Side-chain replacements in a nanobody against a helix-turn-helix protein

The target is a DNA-binding helix-turn-helix protein, or possibly one domain of it: MKEKNYAKLRGRTIEKGMSQKDVAKQIGMSETTYSLKLNGRYPFKQSEMQKIINLLSIPVDEIGSYFFTQKV

The starting nanobody (VHH), numbered sequentially along the chain, is: QVQLQESGGGLVQPGGSLRLSCAASGSISSIFGMGWYRQAPGKQRELVAAIYLGVLPGYADSVKGRFTISRDNAKNTVYLQMNSLKPEDTAVYYCTAFLTSSAEQYWGQGTQVTVSS

Predicted complex (target, then binder):
């Protein structure tokens, strides 16, 4: 089971004045499915990451820290 | 695993141009994004440019209008066209790739760019 909970995404959502329900609706996903992905149960697809990046105006230089683990 | 091979670095006079290339190889199934970071002596590694699927390319303010990033998805290769080079562009330039399936970011070994008279 994956332990990733996407703390930066959760924080950015609040900063933008949105709920998890709001984000799920805007990207065309059920709130239940979005919650499962935020809890690390399922991976985000490329199209889902693209939609979230655009919706939350995530700066290009921060995309890696929102979604990816750095390999050393 | 994934390996990134940079090329195209070198020594160039101020005002000159270089084109960096970086090819990804190995166990790659899908790459969400690729990009370039640089690190000058005594400084922290900083973003130069990045390109993600379905997202407009992003650039550091210091290189906007001078550098252009592009990507050949069929070759898993990213390019950085660097024009109007300045001494402050002197750094080791690192290629990076963001793999979707593993949610992992990989780095290349770096290529030196030196802008000097």
């Amino acid at each position: 089971m994956k332990e990733k909970n996407y703390a930066k995404l959760r924080g950015r959502t609040i900063e933008k004045g949105m709920s998890q329900k709001d984000v799920a609706k805007q990207i065309g996903m059920s709130e239940t499915t979005y919650s499962l992905k935020l809890n690390g149960r399922y991976p985000f697809k490329q199209s889902e990451m693209q939609k979230i990046i655009n919706l939350l105006s995530i700066p290009v230089d921060e995309i890696g820290s929102y979604f990816f683990t750095q390999k050393v | 695993q994934v390996q990134l091979q940079e090329s195209g670095g070198g020594l160039v006079q101020p005002g000159g141009s270089l084109r960096l290339s970086c090819a990804a190889s190995g166990s790659i199934s899908s790459i969400f994004g690729m990009g370039w970071y640089r690190q000058a002596p005594g400084k922290q590694r900083e973003l130069v440019a990045a390109i993600y699927l379905g997202v407009l390319p992003g650039y550091a303010d210091s290189v906007k209008g001078r550098f252009t990033i592009s990507r050949d998805n069929a070759k898993n290769t990213v390019y950085l066209q660097m024009n109007s080079l300045k001494p402050e562009d002197t750094a080791v330039y690192y290629c990076t790739a963001f793999l979707t399936s593993s949610a992992e970011q990989y780095w290349g070994q770096g290529t030196q760019v030196t802008v000097s008279s």

All structures and binding changes here are computational predictions, and none has been confirmed by measurement.

If F98E/T100E is made in the starting design, our first baseline, binding is likely to be far poorer. In the baseline's CDR3, Phe98 rests against the target's Gly64 and Phe68, while Thr100 hydrogen-bonds to its Gln46. The mutant cannot be placed reliably on the target, so its contacts are unknown. Forcing carboxylates against a largely nonpolar surface is a plausible cause, though the two replacements cannot be judged separately.

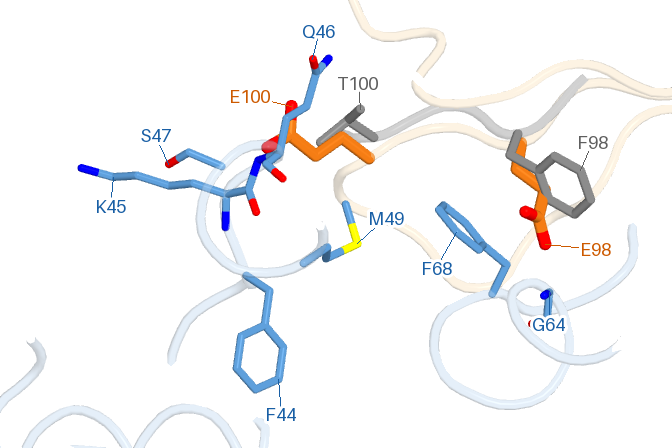
F98E/T100E laid onto the baseline pose near target Gln46, Met49, Gly64 and Phe68, with old side chains gray, new ones orange and target residues blue. These views use one predicted model apiece and draw its polar contacts as dashes; the discussion ignores those that don't recur across predictions.

F32L/Y106F: a worse binder, by prediction. Phe32 in CDR1 lies against the target's Gln46, Met49, Ile53 and Phe68, and Tyr106 in CDR3 leans on its Lys71. No dependable binding geometry emerges for the mutant. Leucine may fill the hydrophobic patch less fully than a ring does, but the lost tyrosine hydroxyl could also matter.

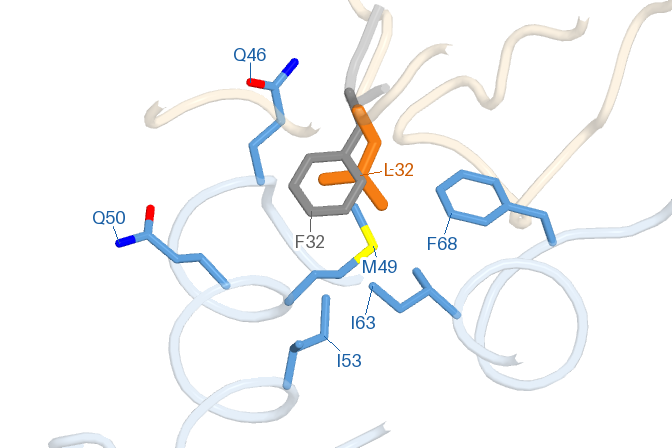
F32L laid onto the baseline pose, with target Gln46, Met49, Ile53 and Phe68.

Given A103Q, the mutant is expected to roughly equal the baseline in binding. Ala103 in CDR3 makes a backbone-to-backbone hydrogen bond with the target's Thr69. Glutamine keeps it, reaches the target's Pro43, and hydrogen-bonds to its Tyr6 and the backbone of its Phe67. Those additions may only repay the cost of ordering and desolvating a flexible polar side chain. Alanine stays.

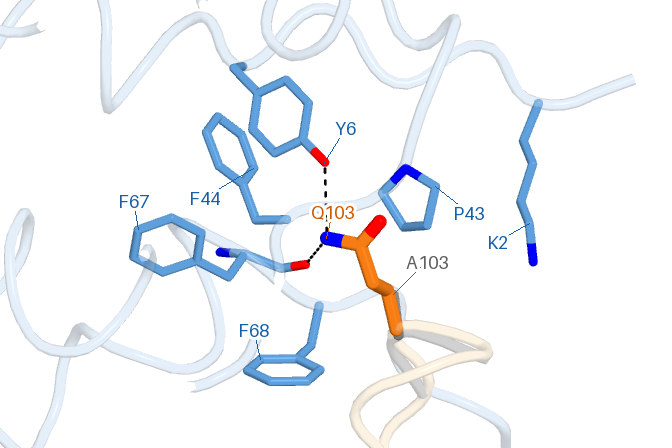
A103Q with target Tyr6, Pro43 and Phe67.

In the Y52S/F98H mutant, the predicted association with the target is far weaker than in the baseline. Tyr52 in CDR2 normally covers the target's Val60 and Ile63, and Phe98 covers its Gly64 and Phe68. The mutant's placement is uncertain. Serine is much smaller than tyrosine and histidine more polar than phenylalanine, so both probably erode the same nonpolar contact area.

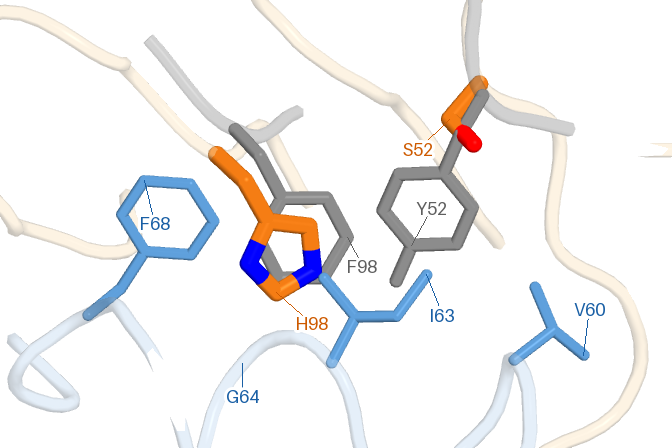
Y52S/F98H with target Val60, Ile63, Gly64 and Phe68.

If Y52S/L53I is made, binding is likely to be poorer. Leu53 in CDR2 only grazes the target's Gln46 and Gln50, so it has little contact to give up. With no trustworthy model of the mutant complex, I suspect the ring removed from the target's Val60 and Ile63, although this pair does not isolate it.

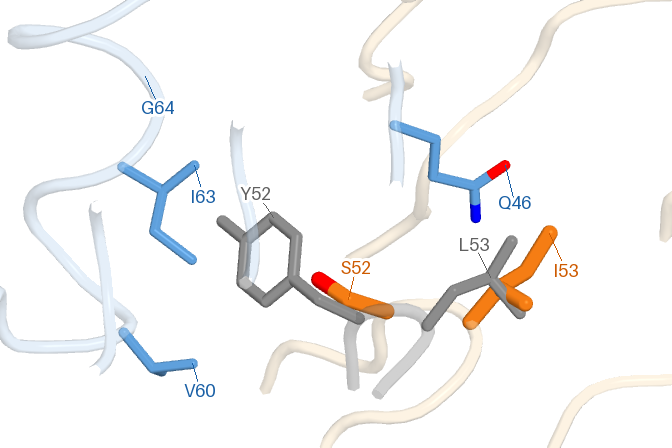
Y52S/L53I with target Gln46, Val60 and Ile63.

E104L: essentially no change in predicted binding. Glu104 in CDR3 forms a salt bridge with the target's Lys71. Leucine gives that up but still touches Lys71 and also meets the target's Thr69. Exposed salt bridges are often worth little because water competes for both charges, and the new nonpolar contact may offset the loss. The baseline keeps glutamate.

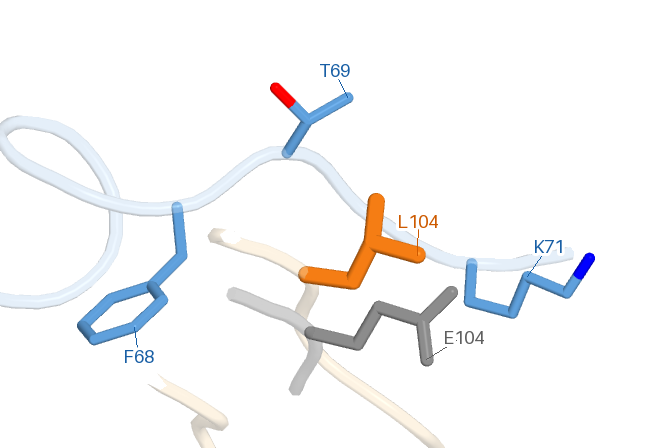
E104L with target Thr69 and Lys71.

Given L53D/T100F, the mutant is expected to about match the baseline. Where leucine hardly engaged, Asp53 sits against the target's Gln46, hydrogen-bonds to it, and adds a backbone hydrogen bond to its Gln50. Phe100 loses the threonine's hydrogen bond to Gln46 but lies against that residue and the target's Met49. Gains and losses may cancel, or both replacements may be neutral. Neither is kept.

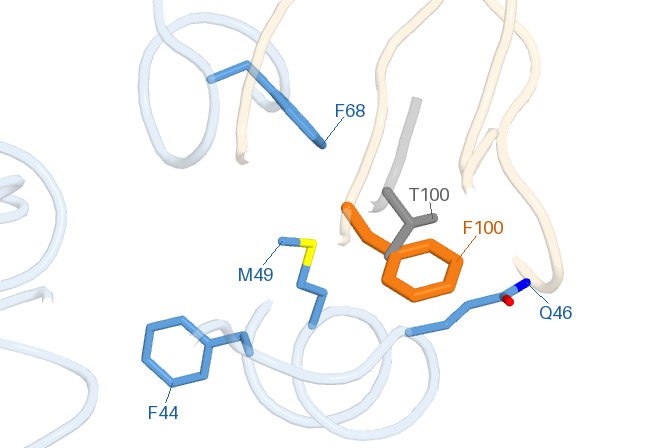
T100F with target Gln46 and Met49.

In the Y52T mutant, modelled binding is weaker than in the baseline. This time the loss of the binder's ring at 52 is tested alone, and the complex cannot be modelled with confidence. Threonine is probably too short to cover the target's Val60 and Ile63, which fits both earlier mutants carrying serine here.

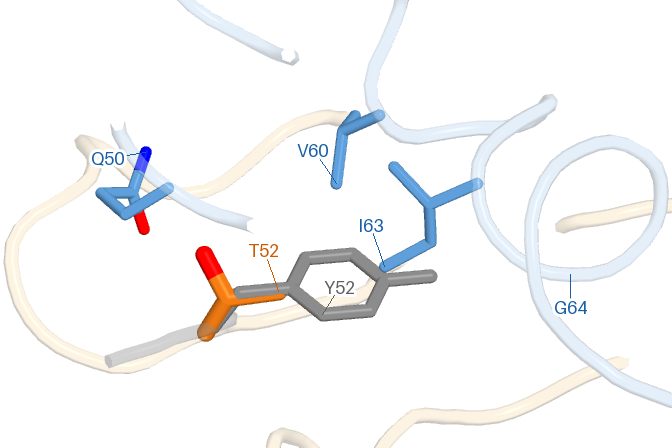
Y52T with target Val60, Ile63 and Gly64.

If Q105D/Y106T is made, binding is likely to be poorer. Gln105 in CDR3 pairs its backbone with the target's Thr69 and Lys71 and rests against Gln70, while Tyr106 flanks Lys71. The mutant has no well-defined position on the target. Backbone bonds need no particular side chain, but aspartate is poorly suited to extended strands and threonine offers less surface than tyrosine, so either could loosen this pairing.

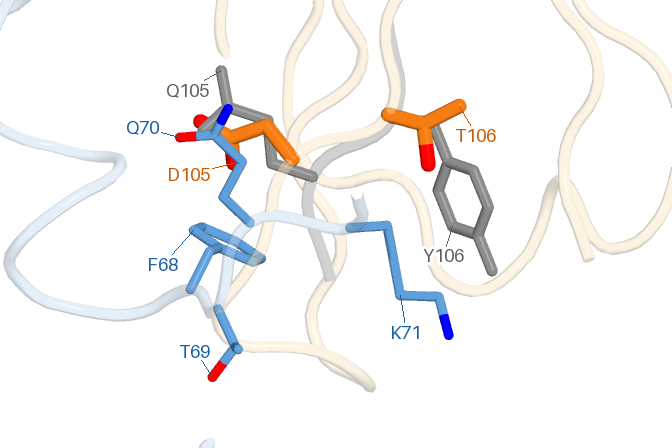
Q105D/Y106T laid onto the baseline pose, with target Thr69, Gln70 and Lys71.

F32V: a worse binder in the prediction. Valine keeps this CDR1 position hydrophobic, yet the mutant yields no convincing complex. Since nothing else changes, greasiness alone appears insufficient. The side chain probably needs the ring's size and shape to span the target's Met49, Ile53 and Phe68.

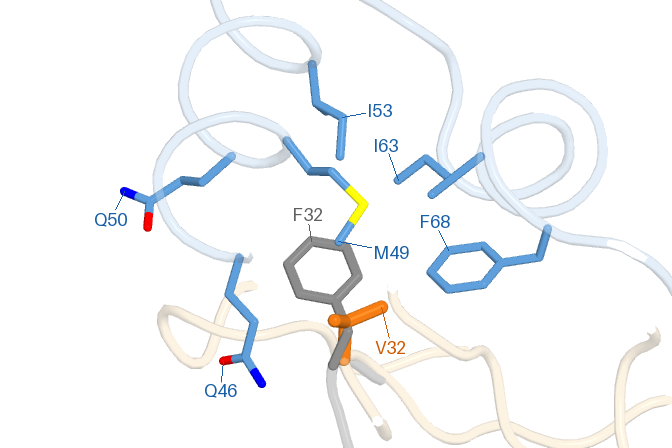
F32V laid onto the baseline pose, with target Met49, Ile53 and Phe68.

Given F32L/G54S, the mutant is expected to fall short of the baseline. Gly54 in CDR2 hydrogen-bonds through its backbone to the target's Gln50, and serine could crowd that approach or alter the turn. The mutant's geometry is too uncertain to check. Losing the Phe32 ring may be explanation enough, so this says little about glycine itself.

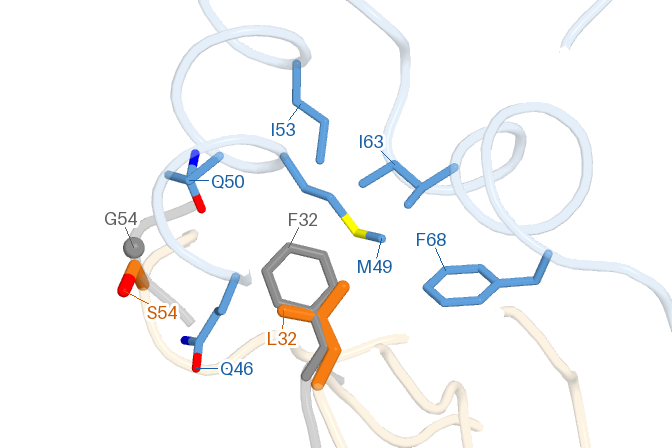
F32L/G54S with target Met49, Gln50, Ile53 and Phe68.

In the L53T mutant, predicted binding is stronger than in the baseline. Threonine turns a marginal CDR2 contact into a hydrogen bond with the target's Gln46 and a backbone hydrogen bond with its Gln50. A small polar residue seems to suit these helical glutamines. Asp53 made similar bonds without a net gain, but it carried a charge and came with T100F. L53T joins the baseline.

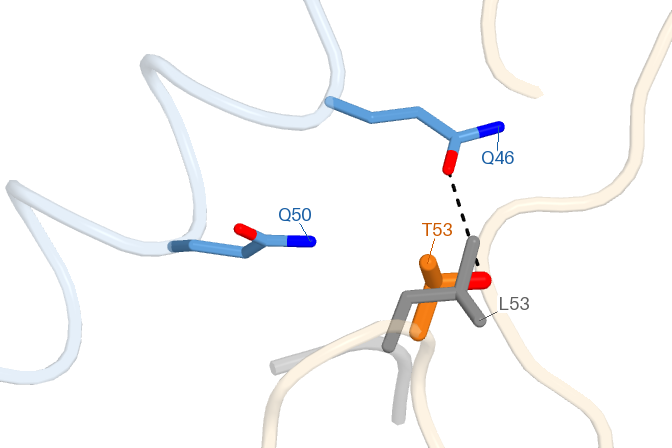
L53T with target Gln46 and Gln50.

If Y52F/L56T is made on top of that, binding is likely to be better. Phe52 covers the target's Val60 and Ile63 just as tyrosine did, and CDR2 position 56 only skims Val60 with either side chain. Thr53 even loses its hydrogen bond to the target's Gln46, so the contacts do not explain the gain. Dropping a hydroxyl beside nonpolar residues might help, but neither replacement is isolated. Both are carried forward.

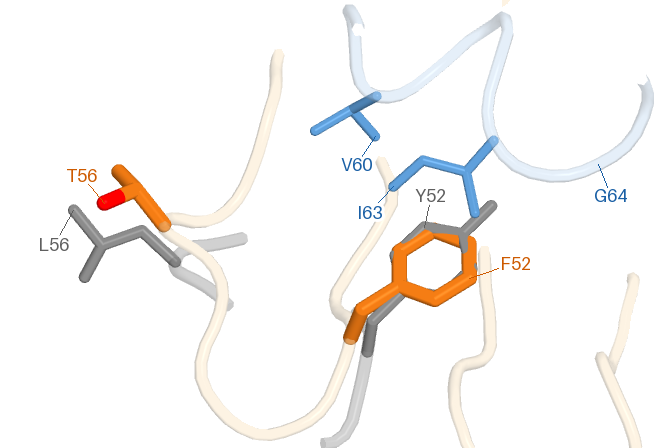
Y52F/L56T with target Val60, Ile63 and Gly64.

V55F: a better binder, as modelled. Val55 in CDR2 touches only the target's Ile53, whereas phenylalanine spreads across its Gln50, Ile53, Asn54 and Val60. The ring appears to extend the hydrophobic contact from the helix to the neighboring loop. Elsewhere, the binder's Thr100 trades its hydrogen bond with Gln46 for contact with Met49, and its Ala103 reaches the target's Lys4. Phe55 enters the baseline.

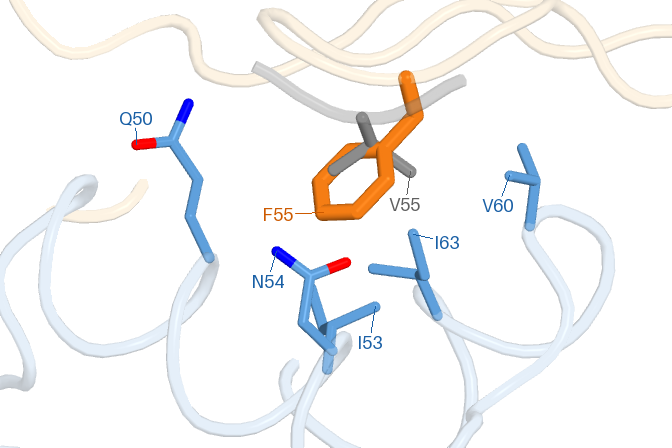
V55F with target Gln50, Ile53, Asn54 and Val60.

Given E104K, the mutant is expected to bind about as well as the baseline. The salt bridge to the target's Lys71 disappears, and the new lysine merely brushes its Phe68 and Thr69. That even a charge reversal is tolerated suggests, as E104L did, that the bridge contributes little. The replacement is not adopted.

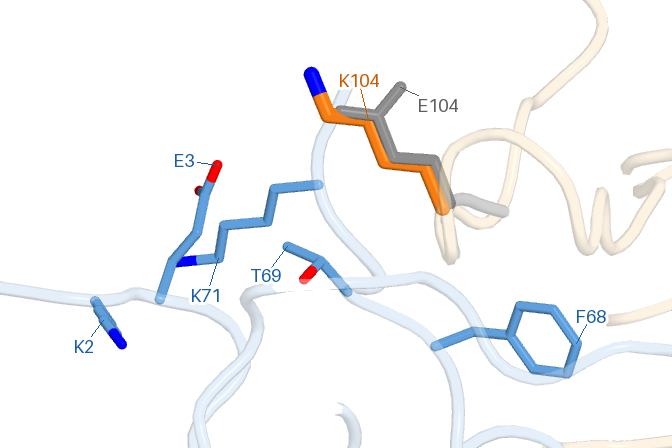
E104K with target Phe68, Thr69 and Lys71.

In the F32N mutant, computed binding is far weaker than in the baseline. By now Phe32 touches the target's Gln50 as well as Gln46, Met49, Ile53 and Phe68. With asparagine, no reliable arrangement of the two proteins is found. It gives up both bulk and hydrophobicity, which may be why the drop is steeper than with valine, although the baselines differ.

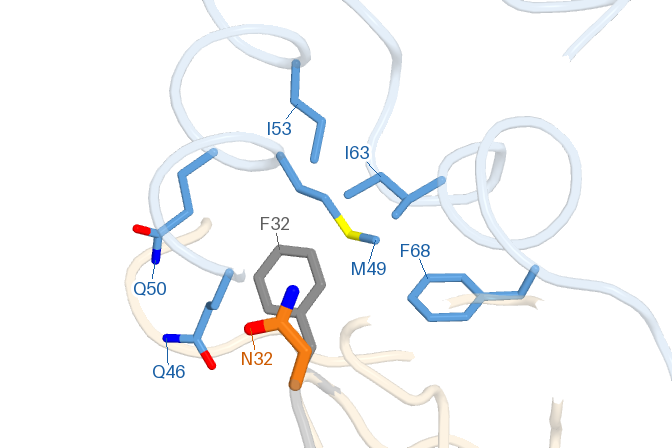
F32N laid onto the baseline pose, with target Met49, Gln50, Ile53 and Phe68.

If F98Y/E104L is made, binding is likely to be better. Tyr98 keeps the ring against the target's Gly64 and Phe68, with no new hydrogen bond evident. Leu104 exchanges the salt bridge to the target's Lys71 for contact with its Thr69. E104L was neutral by itself, which hints at the tyrosine or the combination, but that test used an earlier baseline and the contacts offer no clear reason. Both replacements are kept.

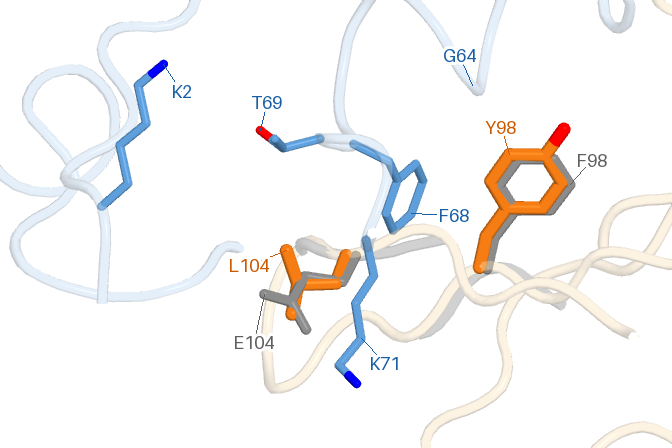
F98Y/E104L with target Gly64, Phe68, Thr69 and Lys71.

F52N: a far worse binder, by prediction. In this baseline Phe52 sits against the target's Ile63, and asparagine scarcely reaches that residue or Val60. The binder's Phe55 also loses contact with Val60. Its Gln105 and Trp107 gain hydrogen bonds to the target's Gln70, though Trp107 no longer lies snugly against it. These polar additions seem unable to make up for the missing hydrophobic cover, and Phe52 stays.

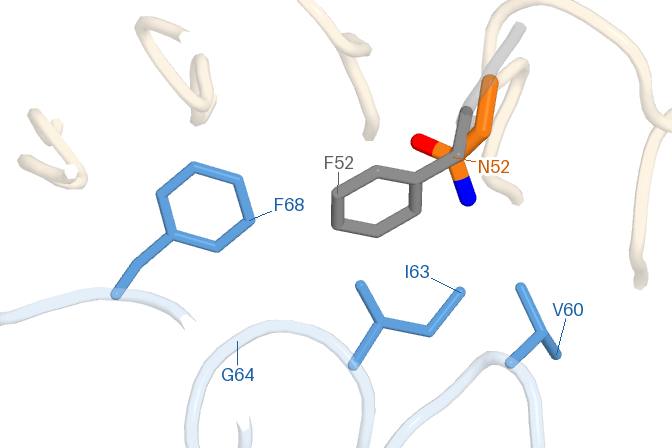
F52N with target Val60 and Ile63.

Given F52Y/A103V, the mutant is expected to fall far short of the baseline. Tyr52 touches the target's Val60 and Ile63 and hydrogen-bonds to the backbone of its Gly64. Val103 keeps the backbone bond to the target's Thr69 and adds contact with its Lys4, Pro43 and Phe68. The only loss is between the binder's Phe55 and Val60, so the contacts hardly explain so large a drop. A buried hydroxyl or crowding by the branched valine could be responsible, but they are not tested apart. Neither is retained.

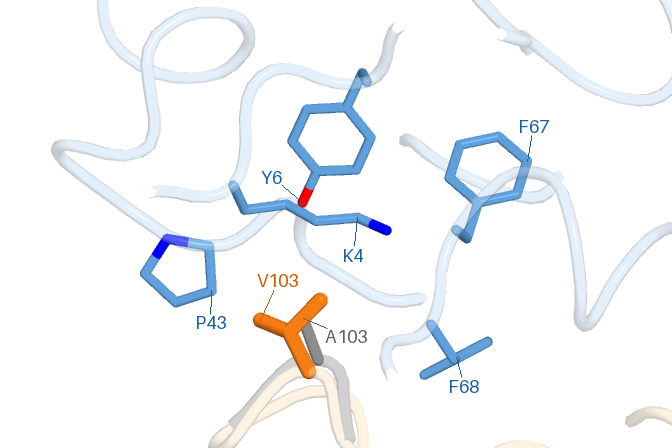
A103V with target Lys4, Pro43 and Phe68.

The best design overall is therefore Y52F/L53T/V55F/L56T/F98Y/E104L, which has a confidently modelled interface and is predicted to bind far better than the start.

Its sequence is: QVQLQESGGGLVQPGGSLRLSCAASGSISSIFGMGWYRQAPGKQRELVAAIFTGFTPGYADSVKGRFTISRDNAKNTVYLQMNSLKPEDTAVYYCTAYLTSSALQYWGQGTQVTVSS

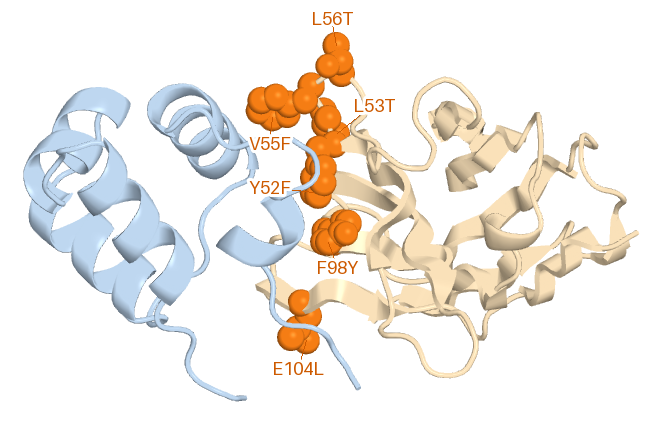
The whole final complex, with the target pale blue, the binder pale orange and side chains that differ from the start as orange spheres.

For this target, the predictions favor aromatic side chains over the nonpolar surface formed by its Met49, Ile53, Val60, Ile63, Gly64 and Phe68. The binder supplies them with Phe32 against Met49, Ile53 and Phe68, Phe52 against Ile63, Phe55 across Ile53 and Val60, and Tyr98 against Gly64 and Phe68. Beside the target's Gln46 and Gln50, a small, uncharged polar residue is favored at binder position 53, with Thr100 also touching Gln46.

The favored designs also preserve the backbone pairing of binder Ala103 and Gln105 with the target's Thr69 and Lys71, supported by Tyr106 against Lys71 and framework Trp107 against Gln70. Framework Leu47 keeps its contact with the target's Asp61, though it is never varied. Position 104 is permissive, accepting glutamate, lysine or leucine.

The predictions argue against smaller or polar nonaromatic side chains at binder positions 32 and 52. They also disfavor the combinations that put glutamate or histidine at 98, shorten 105 and 106 together, or pair Tyr52 with Val103. Extra hydrogen bonds and salt bridges are a poor guide here, and the modelled binding depends more consistently on keeping the aromatic rings against the target's hydrophobic surface.